# Substitutions in a nanobody against a SpoIIE family phosphatase

The target, a SpoIIE family protein phosphatase from Catenovulum sediminis: MLEVGTGVREMAGEAVSGDQAGYWYLAHGDLLACLVDGLGHGESAFQAANQCLATVEQIHTHPISEILQVCNEELRNTRGVAIGLALIQPENNQLKYCGVGNIRATITGHHLRKLVSIGGILGCEPKVQRPILTVPFEIGKDSFVLCSDGMSADMPHSMYQCKPLYPNLNTLIDELLCQWASINDDASMMIVR

The starting nanobody: DVQLQESGGGSVQAGGSLTLSCTASGLEFRYSIMGWYRQAPGKERELIATILRTGYTVYKDSVQGRFIITRDNTGDNTKSTVTLQMNRLKPEDTAVYYCNTKEGRNGRDTWGQGTRVTVSS

Here is the predicted structure of the unmutated complex.
Amino acid sequence: MLEVGTGVREMAGEAVSGDQAGYWYLAHGDLLACLVDGLGHGESAFQAANQCLATVEQIHTHPISEILQVCNEELRNTRGVAIGLALIQPENNQLKYCGVGNIRATITGHHLRKLVSIGGILGCEPKVQRPILTVPFEIGKDSFVLCSDGMSADMPHSMYQCKPLYPNLNTLIDELLCQWASINDDASMMIVR
Amino acid sequence: DVQLQESGGGSVQAGGSLTLSCTASGLEFRYSIMGWYRQAPGKERELIATILRTGYTVYKDSVQGRFIITRDNTGDNTKSTVTLQMNRLKPEDTAVYYCNTKEGRNGRDTWGQGTRVTVSS
């Protein structure tokens, strides 16, 4: 079964974060993973991200393309969000990904693979027209990482699937947030292994 | 702040229809996900239908094709009416039906008082 770690931290001086993370276990050991970065900071960003994740939760068993299209319509009354949305299918040795905006997505393992998120703002698109990337993913050998742009691009890559080195993902993420998150932005990340 | 009032419950023979209504007040329109749950005697409360702000609907398999959830958000941001049309009712549909709204993913649930539906064979 896939293991998930998450961490979210608000911008300095804010009571809430505009970043939020969610994940849902599906049939056949599949997992939907989602990281959302509400535009701006503070209450408006929190509300946009919160509304996005609440929508994803209602339809998390649907195809990624449908989830994004529904969220785009549901968020039109907000400032919108950046989103990374992944369906990880261990029995099929694959991961499907779509990102809108500046969410960074990577697979670490035998070698580092960056998954491209296409620019835009979910909630502000006339229509969501994004390809769904399908890439290899092997449980026990790969890990999947989502992070918001509040995390430094200089954060080191690592073999997070190695449980003896990283026995607790939430502790690891807390350390990464402490060392690599900007104080001038909301910050968040998720690791799936 | 948010208040929910259900109506429309009652007794009906199997194969019949009922319409439940839920009026929500005090809602911020932009956050409202509205739903119907039911609780049969001795069972846990279960979600059966959800309707999103834009009218997008999700149904539990056991009611798909028989129940229709709709919403009317006329007026300002503070009032919404949600309707559950229940067709081809079965004795298994006997339960107390609750309207619900949620303030986002981890927000507070608000519940109505419930309305009883009894379906006789």

The site is largely helical, with target Leu53, Ala54, Ile59 and Val70 offering nonpolar surface beside the acidic Glu66, Glu73 and Glu74. Every structure and outcome here comes from computation, not measurement.

Numbering is sequential along each chain, with no antibody scheme. Substituted residues always belong to the binder, and the partners they touch to the target. Each variant is built on and compared with the running best, initially the starting nanobody.

## p.Thr50Ala, p.Leu52Ile, p.Gly104Ile

In CDR2, Thr50 hydrogen-bonds to target Gln58, and Leu52 rests against Gln58 and Glu74. In CDR3, Gly104 grazes Asn50 and Ala54. Does this variant improve binding?

No, a large regression is predicted, with no reliable placement on the target. Isoleucine may crowd the space glycine leaves.

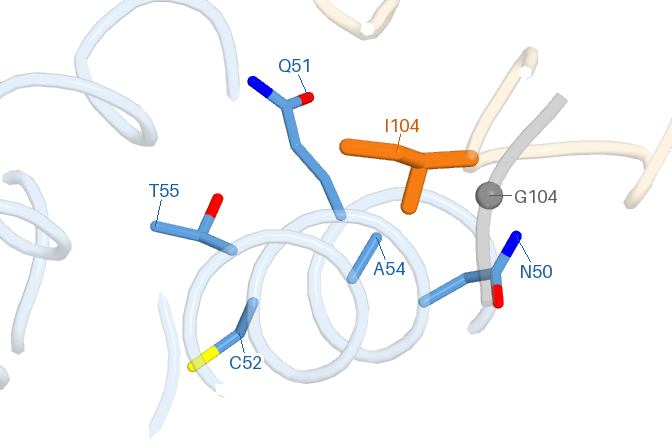
p.Gly104Ile on the earlier pose, old residue gray and new orange, with target Asn50 and Ala54 in blue. Throughout, dashed lines are the polar contacts of just the one model drawn; the text goes by what most predictions agree on, which may be fewer bonds.

## p.Thr54Phe, p.Tyr56Trp

CDR2's Thr54 hydrogen-bonds to target Glu74, while Tyr56 bonds to His62 and Glu66 and covers Ile59 and Val70. Is binding better with larger side chains here?

It is predicted to be far worse, and the pose is uncertain. Losing both hydroxyls plausibly costs the bonds to the glutamates.

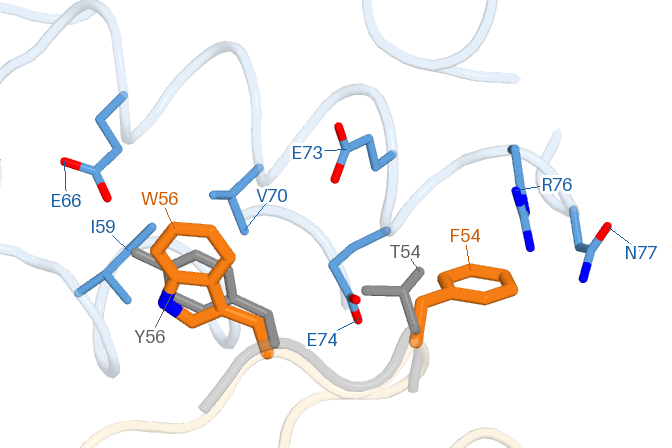
p.Tyr56Trp and p.Thr54Phe with target Glu66, Val70 and Glu74.

## p.Arg30Ile, p.Arg53Gly, p.Val58Ala

CDR1's Arg30 contacts target Asn77. In CDR2, Arg53 bonds to the backbone of Glu73 and Glu74, and Val58 brushes Gln58 and Ile59. Is trimming them an upgrade?

No, a steep predicted downgrade, without a trustworthy complex. Glycine may leave CDR2 too flexible.

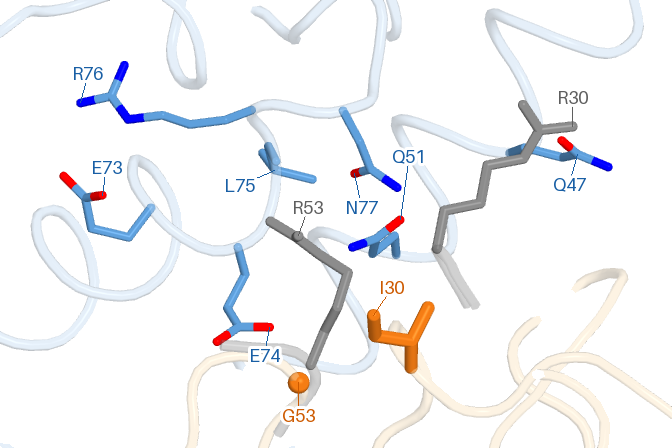
p.Arg53Gly and p.Arg30Ile with target Glu73, Glu74 and Asn77.

## p.Ile33Pro, p.Thr50Ser, p.Thr54Tyr, p.Tyr56Asp

CDR1's Ile33 lies against target Ala54 and Gln58, while Thr50, Thr54 and Tyr56 bond to Gln58, Glu74 and Glu66 respectively. Are these gain-of-affinity substitutions?

No, predicted affinity falls sharply, and the contacts are unresolved. Aspartate may be repelled by the acidic patch, and proline could distort the backbone.

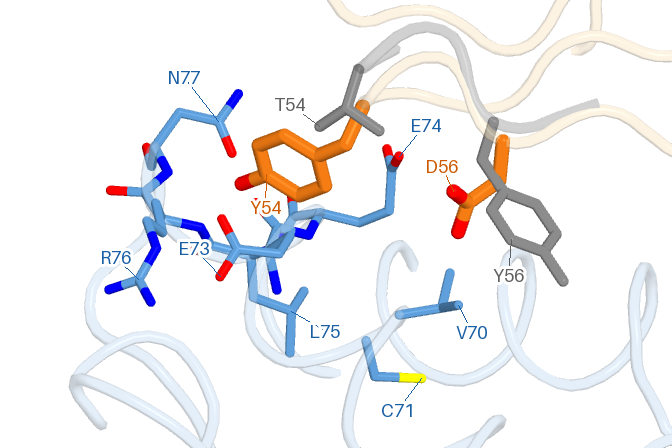
p.Thr54Tyr and p.Tyr56Asp on the earlier pose, with target Val70 and Glu74.

## p.Arg30Ser, p.Tyr31Asn, p.Leu52Trp, p.Arg105Met

Arg30 meets target Asn77, its neighbour Tyr31 bonds to Gln47, and Leu52 touches Gln58 and Glu74. CDR3's Arg105 lies along Leu53 and Ala54 and bonds to the backbone of Ala21. Stronger binder, weaker binder, or no change?

A much weaker binder is predicted, with no settled orientation. Tryptophan may be too bulky for leucine's place.

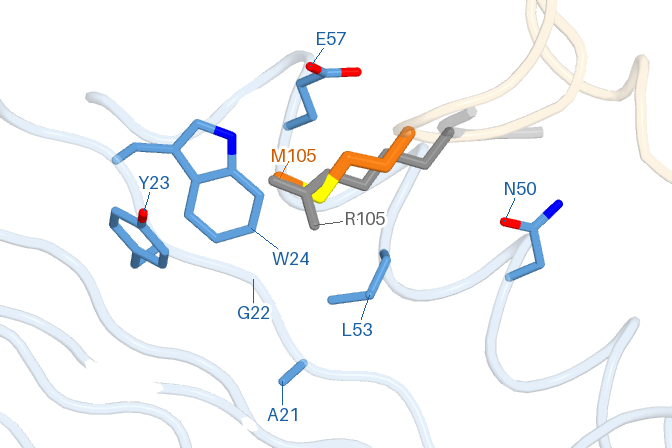
p.Arg105Met with target Ala21, Trp24 and Leu53.

## p.Thr50Leu, p.Leu52His, p.Arg105Phe

Thr50 and Leu52 share target Gln58, while Arg105 covers Leu53 and Ala54. Does this variant represent an improvement?

No, computed binding regresses badly, leaving no dependable interface. Phenylalanine could suit that nonpolar surface, so the CDR2 substitutions may be responsible, though neither is isolated.

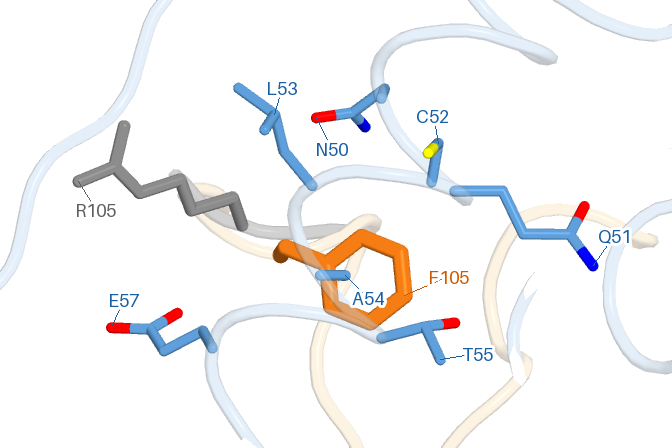
p.Arg105Phe on the earlier pose, with target Leu53 and Ala54.

## p.Leu52Lys, p.Tyr56Leu

Leu52 sits against target Gln58 and Glu74, and Tyr56 reaches His62 and Glu66. Is binding better afterward, or not?

Not better: far worse in the prediction, with the docking unclear. Any attraction between lysine and Glu74 apparently cannot offset the loss of the original side chains.

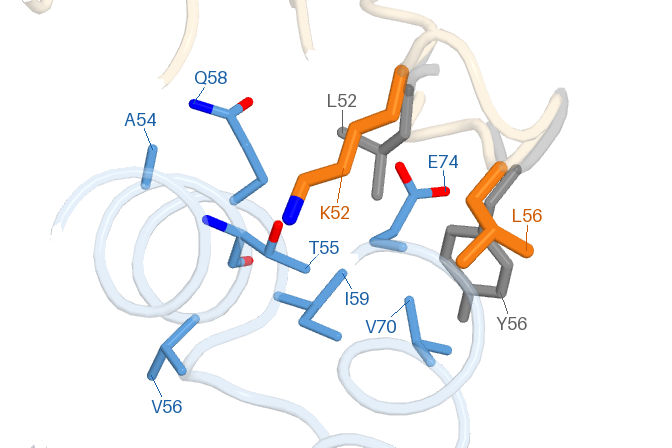
p.Tyr56Leu and p.Leu52Lys on the earlier pose, with target Gln58, Val70 and Glu74.

## p.Tyr31Ser, p.Thr54Tyr

Tyr31 hydrogen-bonds to target Gln47, and Thr54 to Glu74. Is shrinking one and enlarging the other an upgrade?

No, a major predicted downgrade, and no clear pose emerges. Tyrosine keeps a hydroxyl at binder position 54 but may hold it too far out.

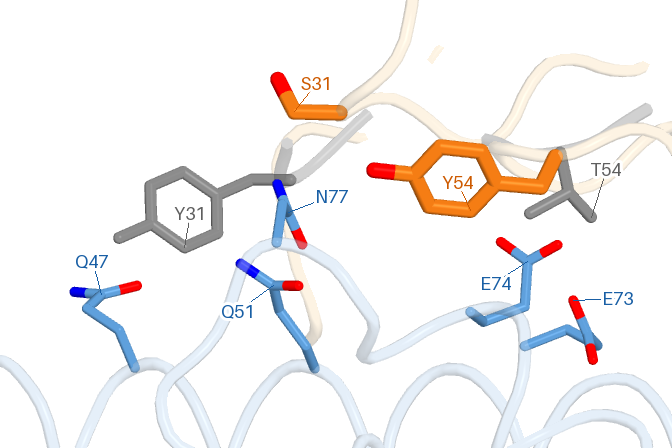
p.Thr54Tyr and p.Tyr31Ser with target Gln47 and Glu74.

## p.Arg30Lys, p.Tyr31Ser, p.Thr54Lys, p.Val58Ile

Arg30, Tyr31 and Thr54 bond to target Asn77, Gln47 and Glu74 respectively, while Val58 skims Gln58 and Ile59. Does affinity gain?

No, modelled affinity drops steeply, and placement is doubtful. Despite its complementary charge, lysine may be a poor replacement for a short hydroxyl side chain beside Glu74.

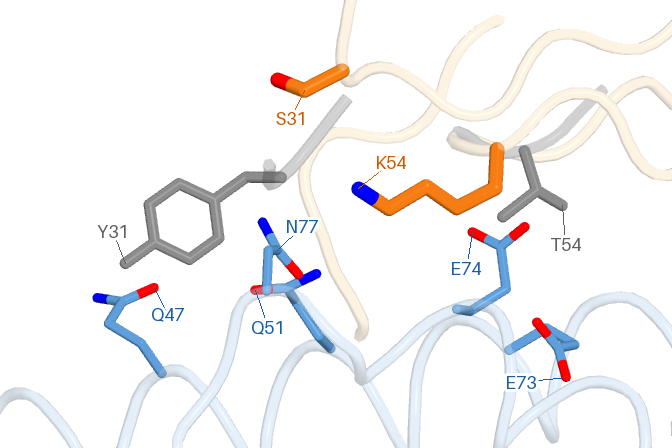
p.Thr54Lys and p.Tyr31Ser with target Gln47, Glu73 and Glu74.

## p.Leu52Ile, p.Arg53Lys

Leu52 touches target Gln58 and Glu74, and Arg53 engages Glu73, Glu74 and Asn77. Does this conservative pair sort as stronger, weaker or unchanged?

Far weaker, as predicted, with no credible contacts to inspect. Isoleucine branches nearer the backbone than leucine and may fit badly.

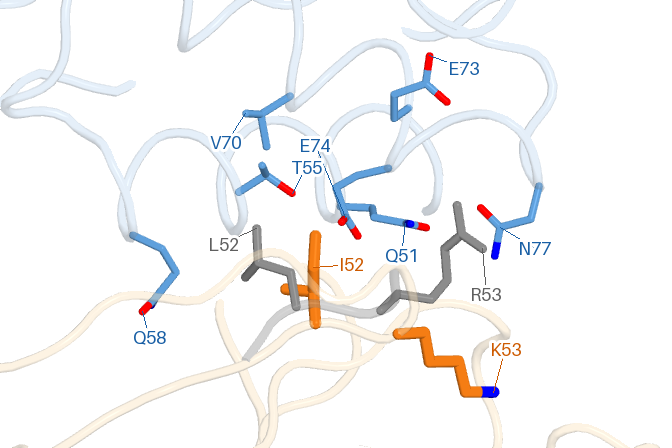
p.Arg53Lys and p.Leu52Ile on the earlier pose, with target Gln58 and Glu74.

## p.Arg30Tyr, p.Thr54Asn

Arg30 leans on target Asn77, and Thr54 on Glu73 and Glu74. Is this variant an improvement in binding?

No, it is a large computed regression with an undetermined pose. Asparagine's amide may miss the geometry of threonine's bond to Glu74.

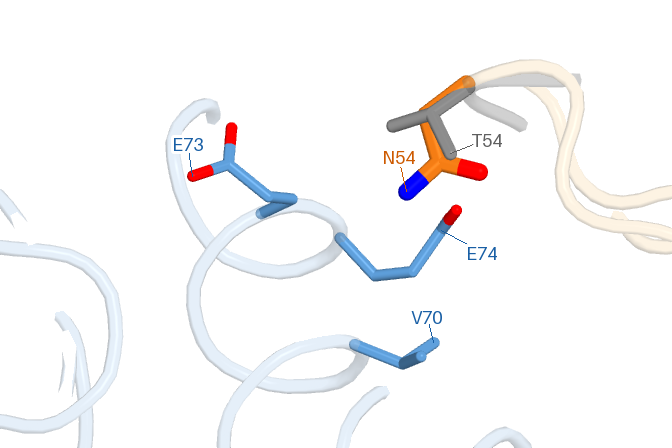
p.Thr54Asn on the earlier pose, with target Glu73 and Glu74.

## p.Tyr31Glu, p.Arg53Asn

Tyr31 bonds to target Gln47, and Arg53 to the backbone of Glu73 and Glu74. Is binding better after these substitutions?

It is expected to be much worse, and the complex is poorly defined. A more negative binder may suit this acidic site less well.

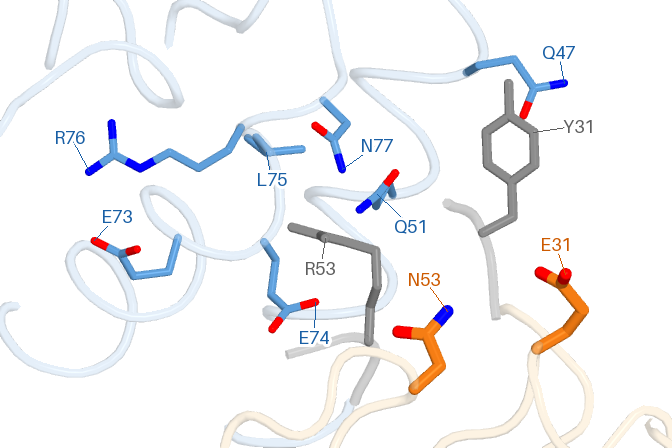
p.Arg53Asn and p.Tyr31Glu with target Gln47, Glu73 and Glu74.

## p.Tyr31Trp, p.Ile33Val, p.Thr50Ser, p.Val58Thr

Tyr31 meets target Gln47, while Ile33, Thr50 and, faintly, Val58 touch Gln58. Is this set an upgrade?

No, a severe predicted downgrade, lacking a convincing pose. Smaller or more polar side chains may loosen the packing around Gln58. The starting nanobody remains the running best.

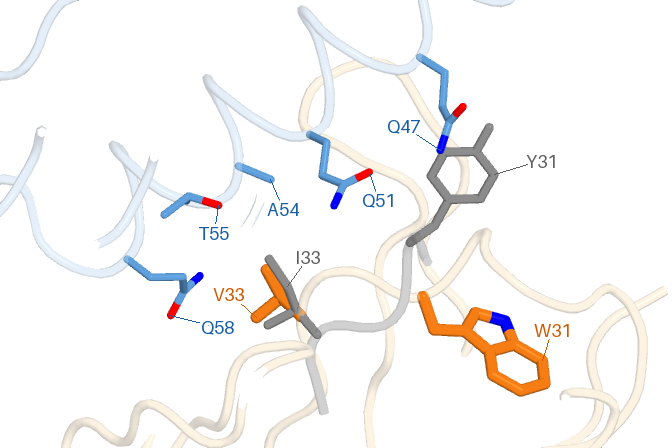
p.Ile33Val and p.Tyr31Trp with target Gln47, Ala54 and Gln58.

## p.Phe29Tyr, p.Tyr31Phe, p.Arg105Tyr, p.Asn106Phe

In CDR1, Phe29 has no steady partner and Tyr31 bonds to target Gln47. In CDR3, Arg105 contacts Ala21, Leu53 and Ala54, and Asn106 grazes Asn50. Are these gain-of-affinity substitutions?

Yes, predicted affinity improves greatly, and all are carried forward. Tyr105 nestles against target Trp24, Asn50, Leu53, Ala54 and Glu57, while Phe106 meets Gln20 and Phe46. Both bond to Asn50 through their backbones. Binder Tyr29 and Phe31 hold no lasting contact, so aromatic packing by CDR3 is the likeliest explanation, though no substitution is tested alone.

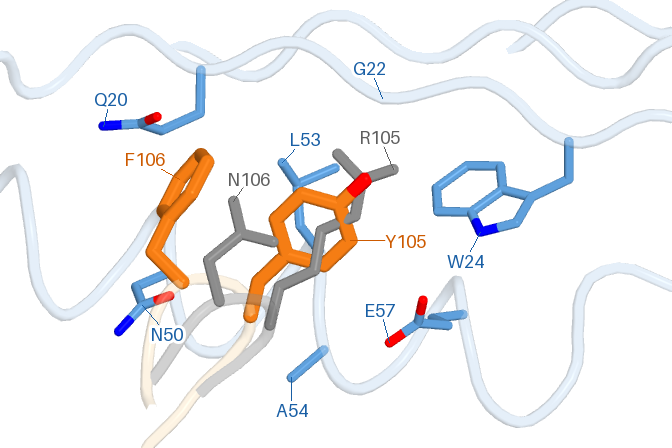
p.Arg105Tyr and p.Asn106Phe with target Gln20, Trp24, Asn50 and Leu53.

## p.Arg53Gln, p.Thr54Ser

Arg53's side chain bonds to the backbone of target Glu73 and Glu74, and Thr54 bonds to and rests on Glu74. Stronger binder, weaker binder, or no change?

A stronger binder is predicted, and it becomes the running best. Gln53 keeps only its backbone bond to Glu74, which Ser54 holds through both backbone and hydroxyl. Elsewhere, binder Tyr29 gains contact with Gln47, while Thr50 loses Gln58 and Tyr105 loses Trp24. Serine probably preserves the essential geometry, but these contacts do not explain the gain.

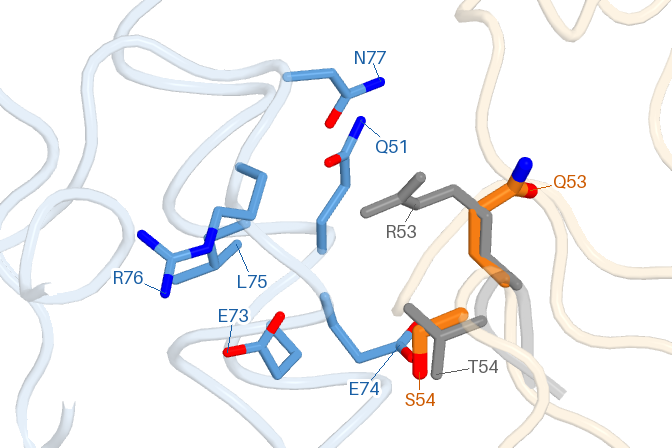
p.Arg53Gln and p.Thr54Ser with target Glu73, Glu74 and Asn77.

## p.Val58Ile, p.Phe106Gln, p.Gly107Ser

Val58 just reaches target Gln58 and Ile59. Phe106 contacts Gln20, Phe46 and Asn50, and Gly107 brushes Asn50. Does this variant improve binding?

Yes, an improvement is predicted, and the substitutions are kept. Ile58 now presses against target Gln58 and Ile59, whereas Gln106 and Ser107 have no stable partners. Binder Ser54 picks up Glu73, and Tyr105 regains Trp24. Isoleucine's extra carbon may fill a gap, and the ring at position 106 appears dispensable.

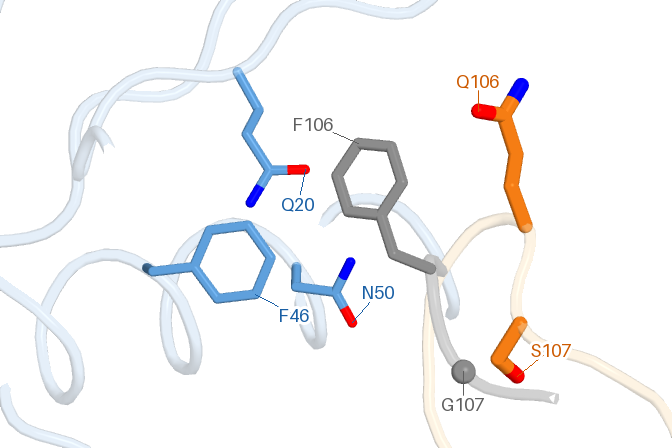
p.Phe106Gln and p.Gly107Ser with target Gln20, Phe46 and Asn50.

## What does this target want from a binder?

The best design overall: DVQLQESGGGSVQAGGSLTLSCTASGLEYRFSIMGWYRQAPGKERELIATILQSGYTIYKDSVQGRFIITRDNTGDNTKSTVTLQMNRLKPEDTAVYYCNTKEGYQSRDTWGQGTRVTVSS

It carries p.Phe29Tyr, p.Tyr31Phe, p.Arg53Gln, p.Thr54Ser, p.Val58Ile, p.Arg105Tyr, p.Asn106Gln and p.Gly107Ser, and is predicted to bind far better than the start, with a confidently modelled interface.

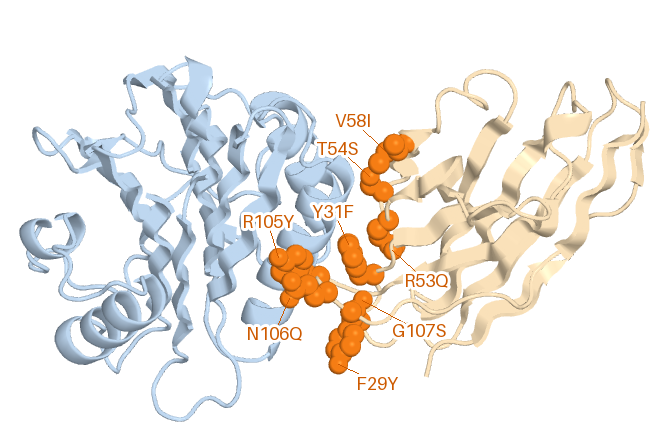
The final complex, target pale blue and binder pale orange, with side chains that differ from the start as orange spheres.

The predictions favor tyrosine at binder position 105, covering target Trp24, Leu53 and Ala54. In CDR2 they favor a small hydroxyl side chain at 54 for target Glu74, tyrosine at 56 for Glu66 and Val70, and leucine at 52 and isoleucine at 58 around Gln58. Binder positions 30 and 53 supply backbone bonds to Asn77 and Glu74. In CDR1, Tyr29 lies against target Gln47, Phe31 against Gln51 and Ala54, and Ile33 against Ala54 and Gln58.

The predictions disfavor variants that put bulk at binder position 54, replace Leu52 or Tyr56, or add acidic residues at the interface. Because the substitutions come in groups, each preference remains an inference.